Client: The target is a DUF6438 domain-containing protein from Flavobacteriaceae, with this sequence: MKYYIISLISVLIMSCKSSHLSPKDSLVSISKNPCLKYCEVYDLHIYSDGTFVYKGVLNVDKKGTYQGQISKEALSEIKALLEKIPQEHTPIKGRDIASITIKYKSVNNTYKYNNIYLKDINSFAAEIVKSIP

The starting binder is this miniprotein: EITAEELIEKVKNGELKKREDYYDDDYSDSDLVEENISSAHYEDEQGVALVRFKDGTWEIFDAQ

Predicted structure:
């Protein structure tokens, strides 16, 4: 009897999806947007407790929804980077250029992916995505 | 580019179908309403439609 219970727990762990988190409640939302050149499309939501939810949508190695945790130090780092984002920007039209949408506090803007002010944010997000098994 | 109204109608009539992934996410057909949708468009060469929701998420549908 006990051995079947242990086995069932192992199977549930392998199911790998559990989400009680709404994107509206995230501390920051970062999305890589579609473009004319087969750009990766994914959403990354990071919550105040360091929980993150990644959703791979199109042209990505990892499709579907994954959840994980970043350290308090990493959370403080991304918050500091996000405070430096320019609030004003030139709107991007069309999908000619790779773009990223960032929602943080009152900021909800789409930027060129290679915008110099976003270099460290892009690197941070890429490291999170890389860490997904 | 398509309107939210056009996309919703195509999903209802089976012209667009929720992609079958090996991981189900939190998407529900009840979320597919005009007030939740920011934009929608086809990626013609990949045979899909992409929906941007106002809550900052992407969703994908297969074109039939």
């Amino acid at each position: 009897m006990k051995y079947y219970i242990i086995s069932l727990i192992s199977v549930l762990i392998m199911s790998c999806k559990s989400s009680h988190l709404s994107p509206k409640d995230s501390l920051v939302s970062i999305s890589k947007n579609p473009c004319l050149k087969y750009c990766e499309v994914y959403d990354l939501h990071i919550y105040s407790d360091g929980t993150f939810v990644y959703k791979g949508v199109l042209n990505v190695d990892k499709k579907g929804t994954y959840q994980g945790q970043i350290s308090k130090e990493a959370l403080s780092e991304i918050k500091a980077l996000l405070e430096k984002i320019p609030q004003e920007h030139t709107p991007i039209k069309g999908r000619d250029i790779a773009s990223i949408t960032i929602k943080y506090k009152s900021v909800n803007n789409t930027y060129k992916y290679n915008n110099i002010y976003l270099k460290d944010i892009n690197s941070f997000a890429a490291e999170i995505v890389k860490s997904i098994p | 580019e398509i309107t939210a109204e056009e996309l919703i109608e195509k999903v209802k009539n089976g012209e667009l179908k929720k992609r079958e992934d090996y991981y189900d996410d939190d998407y529900s057909d009840s979320d597919l309403v005009e007030e939740n949708i920011s934009s929608a468009h086809y990626e013609d060469e990949q045979g899909v439609a992409l929906v941007r929701f106002k809550d900052g998420t992407w969703e994908i549908f297969d074109a039939q």

Consultant: Every structure and every change in binding here comes from prediction, not measurement.

Client: What does p.Gln46Ile do to the binder?

Consultant: Gln46, in a loop, rests against the target's Tyr38 and Leu58 and hydrogen-bonds to its Asn59. The replacement is predicted to weaken binding. The binder adopts another pose, with Ile46 beside the target's Lys55 and Gly64 and a backbone hydrogen bond to Lys55. Losing the amide probably removes an anchor for the original arrangement.

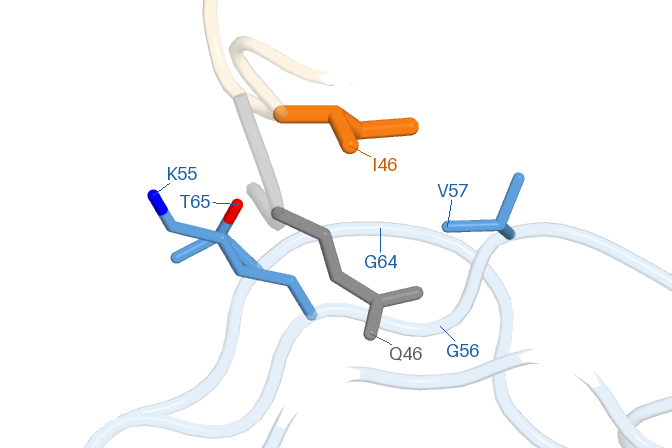
The p.Gln46Ile site near target Lys55 and Gly64, with the old side chain in gray, the new one in orange and target residues in blue. These views use one predicted model apiece and draw its polar contacts as dashes; the discussion ignores those that don't recur across predictions.

Client: What about p.Tyr42Glu, on the binder's second strand?

Consultant: Tyr42 only grazes the target's Arg95. Predicted affinity decreases sharply. Glu42 finds no lasting partner, the pose shifts, and the binder's His41 and Glu43 both lose Arg95. The tyrosine may support the strand that presents those neighbors.

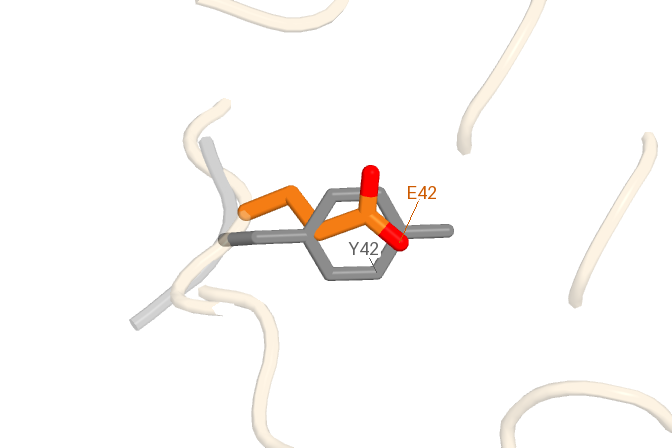
The p.Tyr42Glu site, with no target residue near enough to draw.

Client: How does p.Gln46Glu fare?

Consultant: It puts an acid where the amide meets the target's Tyr38, Leu58 and Asn59. The calculation strongly disfavors it and yields no reliable pose. The shape is almost unchanged, so the likely cause is the added charge or the lost hydrogen-bond donor.

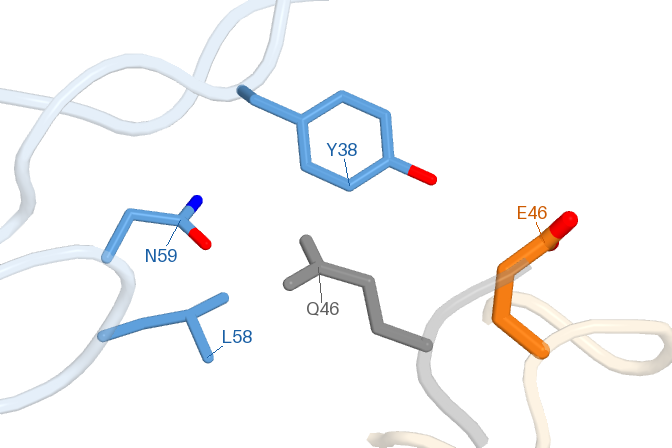
The p.Gln46Glu variant laid onto the earlier pose, beside target Tyr38, Leu58 and Asn59.

Client: And p.Glu45Val, next door?

Consultant: The binder's Glu45 hydrogen-bonds to the target's Tyr38. This variant ranks far lower. Val45 still lies against Tyr38, and the binder's Val48 reaches the target's Leu58, but several contacts disappear, including the bond from binder Trp58 to target Asn33. Nonpolar contact seems a poor substitute for the hydrogen bond.

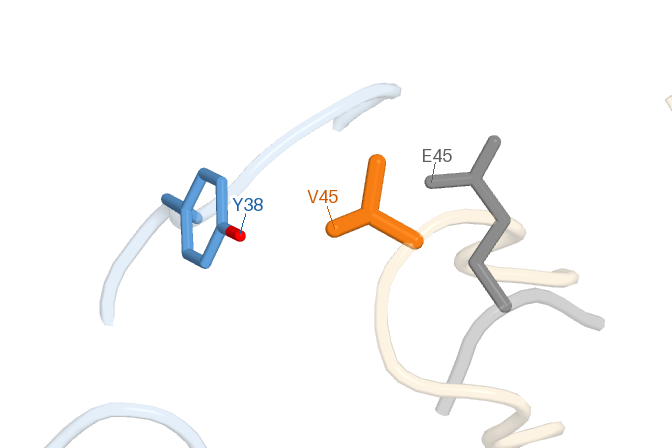
The p.Glu45Val site with target Tyr38.

Client: What happens with p.Gln46Asn?

Consultant: This keeps the amide that binds the target's Asn59, on a side chain one carbon shorter. It is predicted to be very damaging, and the binder's placement becomes uncertain. Glutamine's length may be needed to reach Asn59 while lying along Tyr38 and Leu58.

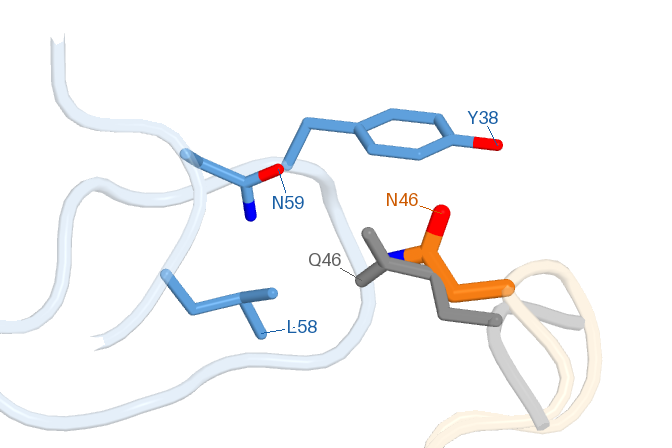
The p.Gln46Asn site with target Tyr38, Leu58 and Asn59.

Client: How about p.Arg52Lys, on the binder's third strand?

Consultant: Arg52 makes a hydrogen bond to the target's Ser31 and a salt bridge to its Asp43. Predicted affinity falls steeply, with no dependable pose. Positive charge alone appears insufficient: arginine's broad guanidinium group can span neighboring partners more readily than lysine's amine.

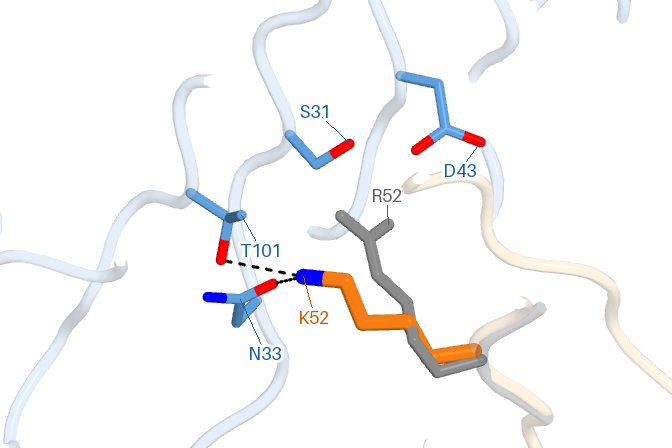
The p.Arg52Lys site with target Ser31, Asn33, Asp43 and Thr101.

Client: What comes of p.Asp26Ala?

Consultant: Asp26, in a binder loop, hydrogen-bonds to the target's Ser19. The replacement is predicted to be tolerated, ranking about level with the start, which remains the running best. Ala26 has no persistent target contact, so that bond probably contributes little, as is common when water competes for the partners.

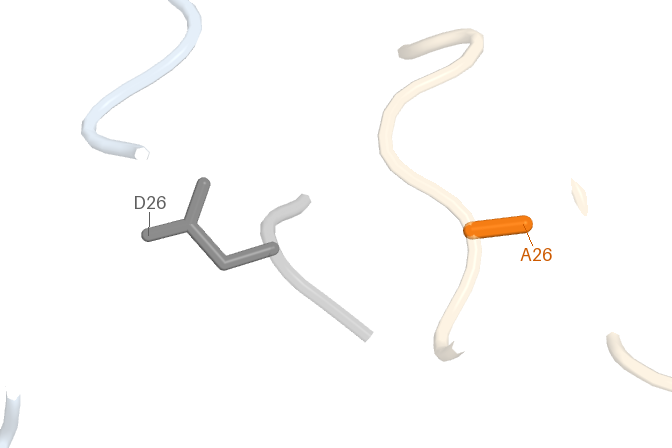
The p.Asp26Ala site, with no target residue in drawing range.

Client: And p.Gln46Trp?

Consultant: A large ring takes the place of the glutamine beside the target's Tyr38, Leu58 and Asn59. This is predicted to weaken binding greatly, and no convincing complex emerges. Since smaller replacements also rank lower, I infer that the site needs glutamine's particular combination of reach and neutral amide.

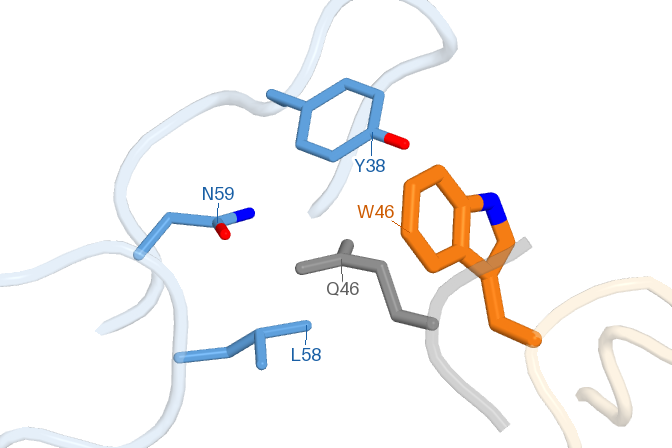
The p.Gln46Trp variant laid onto the earlier pose, near target Tyr38, Leu58 and Asn59.

Client: What does p.His41Trp do?

Consultant: His41, on the binder's second strand, sits against the target's Pro34 and Arg95. The variant ranks far below the running best. Its pose is too uncertain to interpret, though the larger ring may not fit the space histidine occupies.

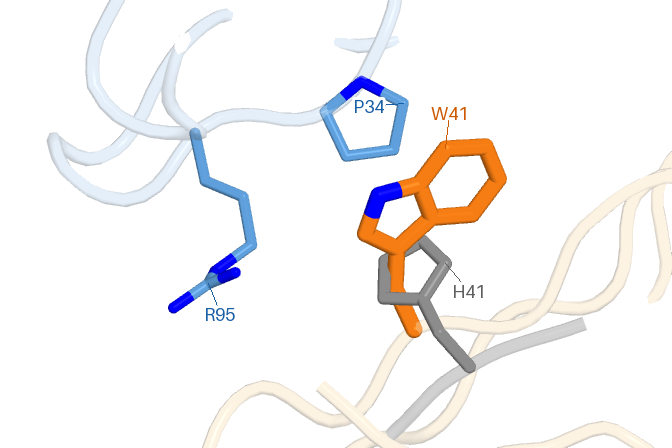
The p.His41Trp site with target Pro34 and Arg95.

Client: On the same strand, what about p.Glu43Ala?

Consultant: The binder's Glu43 forms a salt bridge with the target's Arg95. Predicted affinity decreases. The pose shifts, leaving Ala43 brushing the target's Cys35, Leu36 and Lys37. Despite new contacts elsewhere, binder His41 loses Arg95, Glu45 loses its bond to Tyr38, and Gln46 leaves Leu58. The glutamate may help keep this stretch aligned.

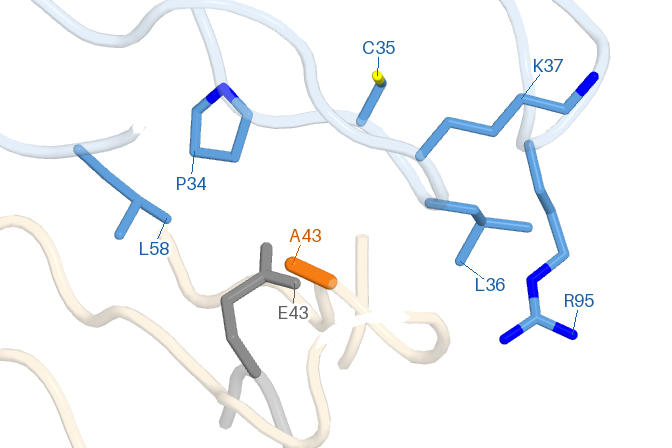
The p.Glu43Ala site with target Cys35, Leu36, Lys37 and Arg95 among the residues drawn.

Client: How does p.Glu45Ile compare with the running best?

Consultant: It removes the carboxylate that hydrogen-bonds to the target's Tyr38. The calculation heavily disfavors it and cannot place the binder with confidence. Like valine, isoleucine is branched and nonpolar, so it cannot supply that bond and may suit the loop poorly.

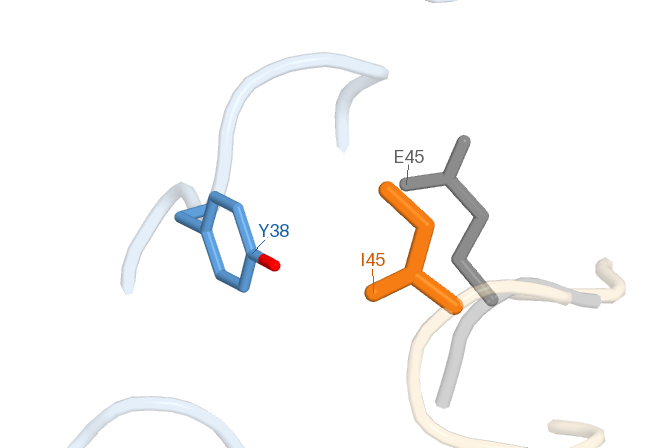
The p.Glu45Ile site beside target Tyr38.

Client: What is the result of p.Tyr22Lys?

Consultant: Tyr22, in a binder loop, makes only glancing contact with the target's Lys63. The replacement is predicted to strengthen binding, and this variant becomes the running best. Lys22 has no stable partner itself, but the binder's Asp21 now meets the target's Gly64 and hydrogen-bonds to Thr65 and its backbone. The bridge from binder Glu43 to target Arg95 is lost. The gain looks indirect, perhaps from the loop settling closer to the target.

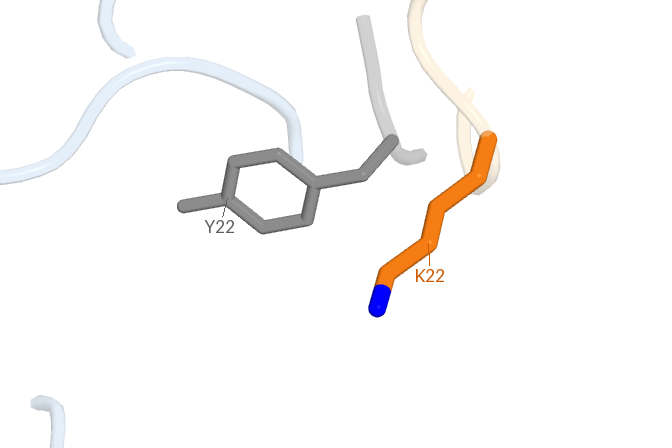
The p.Tyr22Lys site, with no target residue close enough to show.

Client: With Lys22 carried forward, what does p.Trp58His do?

Consultant: Trp58, on the binder's fourth strand, covers the target's Asn33, Pro34, Val41, Asp43 and Val57. It hydrogen-bonds to Asn33 and makes backbone hydrogen bonds with Asp43 and Lys55. The variant ranks lower. His58 keeps much of this and adds a bond to Asp43, but loses the one to Lys55, while the binder's Arg52 leaves target Ser31 and Asp43 for Thr101 and Thr110. The smaller ring probably fills the site less well and lets its neighbors rearrange.

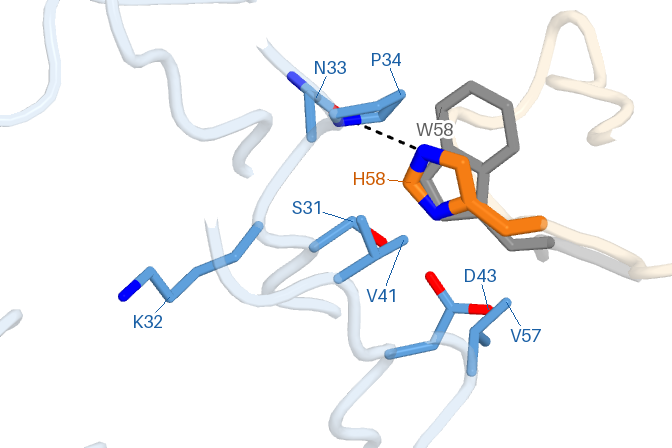
The p.Trp58His site with target Asn33, Pro34, Val41, Asp43 and Val57 among the residues drawn.

Client: And p.Asp24Gln?

Consultant: In the running best, the binder's loop residue Asp24 forms a salt bridge with the target's Lys55. The replacement is predicted to be advantageous, so it joins Lys22 in a new running best. Gln24 only skims the target's Lys55 and Thr65, and these contacts do not explain the gain. Possibly it helps to remove a charge from this acid-rich loop.

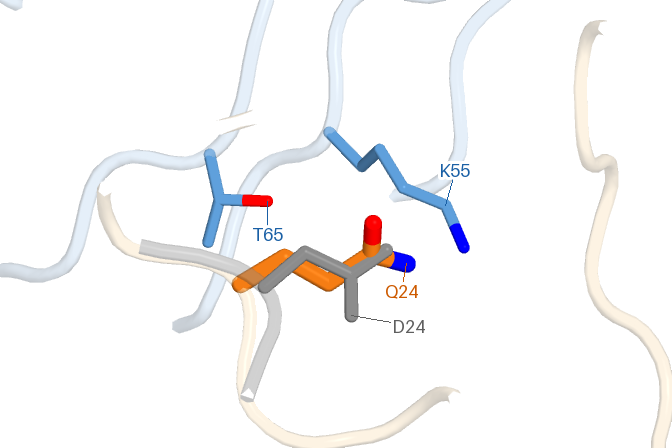
The p.Asp24Gln site with target Lys55 and Thr65.

Client: In that design, what does p.Glu45Lys do?

Consultant: It reverses the charge of the residue bonded to the target's Tyr38. Predicted affinity drops substantially. Lys45 hardly reaches Tyr38, and binder His41 loses target Pro34, although the bridge from binder Glu43 to target Arg95 returns. Valine, isoleucine and lysine all lack a side-chain hydrogen-bond acceptor, which may be what this position needs.

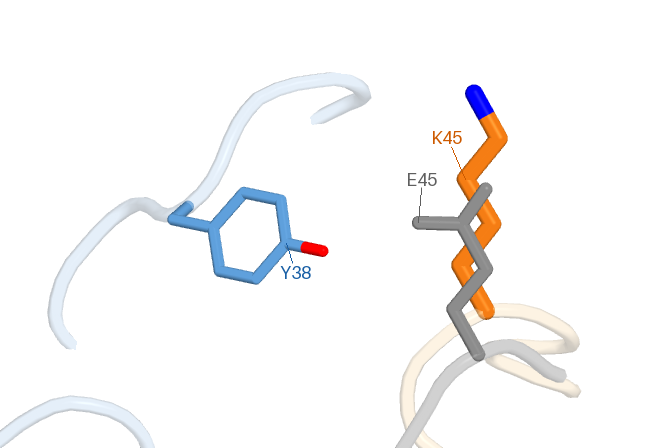
The p.Glu45Lys site next to target Tyr38.

Client: What about p.Leu50Ile?

Consultant: Leu50, on the binder's third strand, lies against the target's Pro34. This variant is strongly disfavored by the calculation. Ile50 contacts the target's Leu58 instead. The two side chains have the same size, so shape is the likely issue: isoleucine branches nearer the backbone and may be unable to cover the proline.

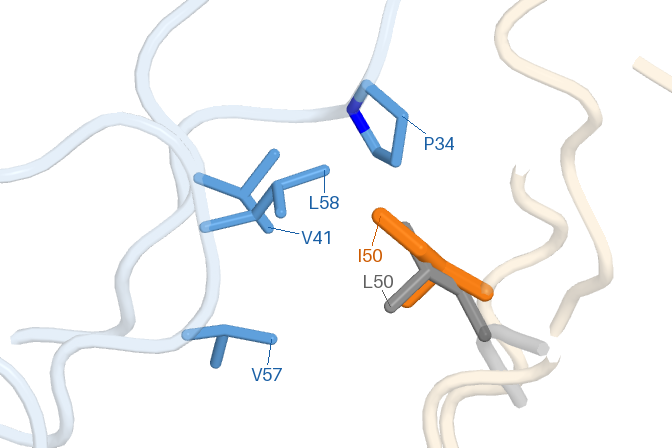
The p.Leu50Ile site with target Pro34, Val41, Val57 and Leu58.

Client: And p.Arg52Thr?

Consultant: A short, neutral side chain replaces the arginine that engages the target's Ser31 and Asp43. It is predicted to weaken binding severely. The binder docks differently, with Thr52 only faintly contacting the target's Pro34, Cys35 and Leu36. Together with the lysine result, this suggests that the guanidinium group helps fix the pose.

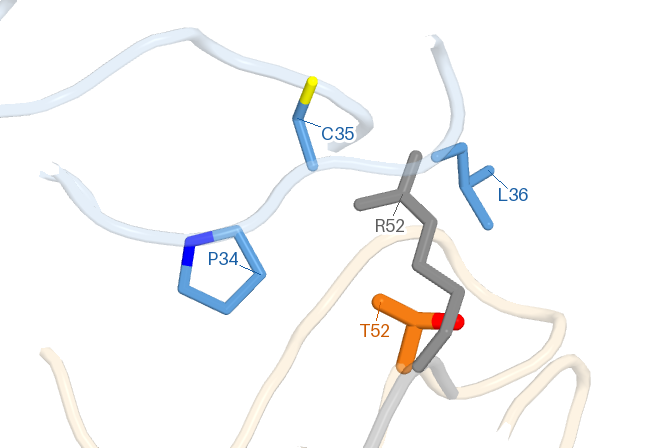
The p.Arg52Thr site with target Pro34, Cys35 and Leu36.

Client: Which design is best overall?

Consultant: The one carrying p.Tyr22Lys and p.Asp24Gln. It ranks far higher than the start, and its interface is predicted with confidence.

Its sequence is: EITAEELIEKVKNGELKKREDKYQDDYSDSDLVEENISSAHYEDEQGVALVRFKDGTWEIFDAQ

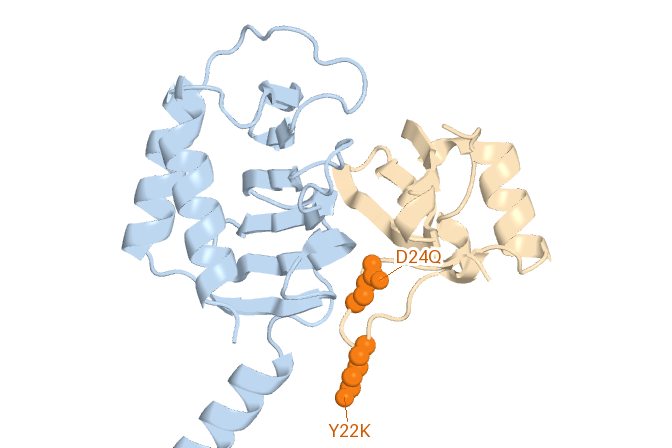
The whole final complex, with the target in pale blue, the binder in pale orange and the side chains that differ from the start as orange spheres.

Client: So what does this target want from a binder?

Consultant: The predictions favor keeping the binder's strands and the loop around position 46 as they are. A large aromatic, Trp58, covers the target's patch around Asn33, Pro34, Val41 and Val57, and Arg52 pairs with target Ser31 and Asp43. Leu50 and the compact ring of His41 lie against target Pro34. Glu45 offers an acceptor to target Tyr38, and Gln46 offers a long, neutral amide to Asn59. Tyr42 and Glu43 seem to support this arrangement, though Glu43 ends up against target Leu58 without its salt bridge. Binder Glu59 pairs with target Lys55, and Val48 and Ile60 add nonpolar contact at target Leu58, but these positions are untested.

The predicted gains lie in the peripheral loop, where Lys22 and Gln24 are favored and Asp21 bonds to target Thr65. The calculation argues against making positions 45 and 46 hydrophobic, reversing the charge at 45, enlarging 41 or shrinking 58. It also warns against trusting conservative replacements at 46, 50 and 52, where exact shape appears to matter as much as chemical class.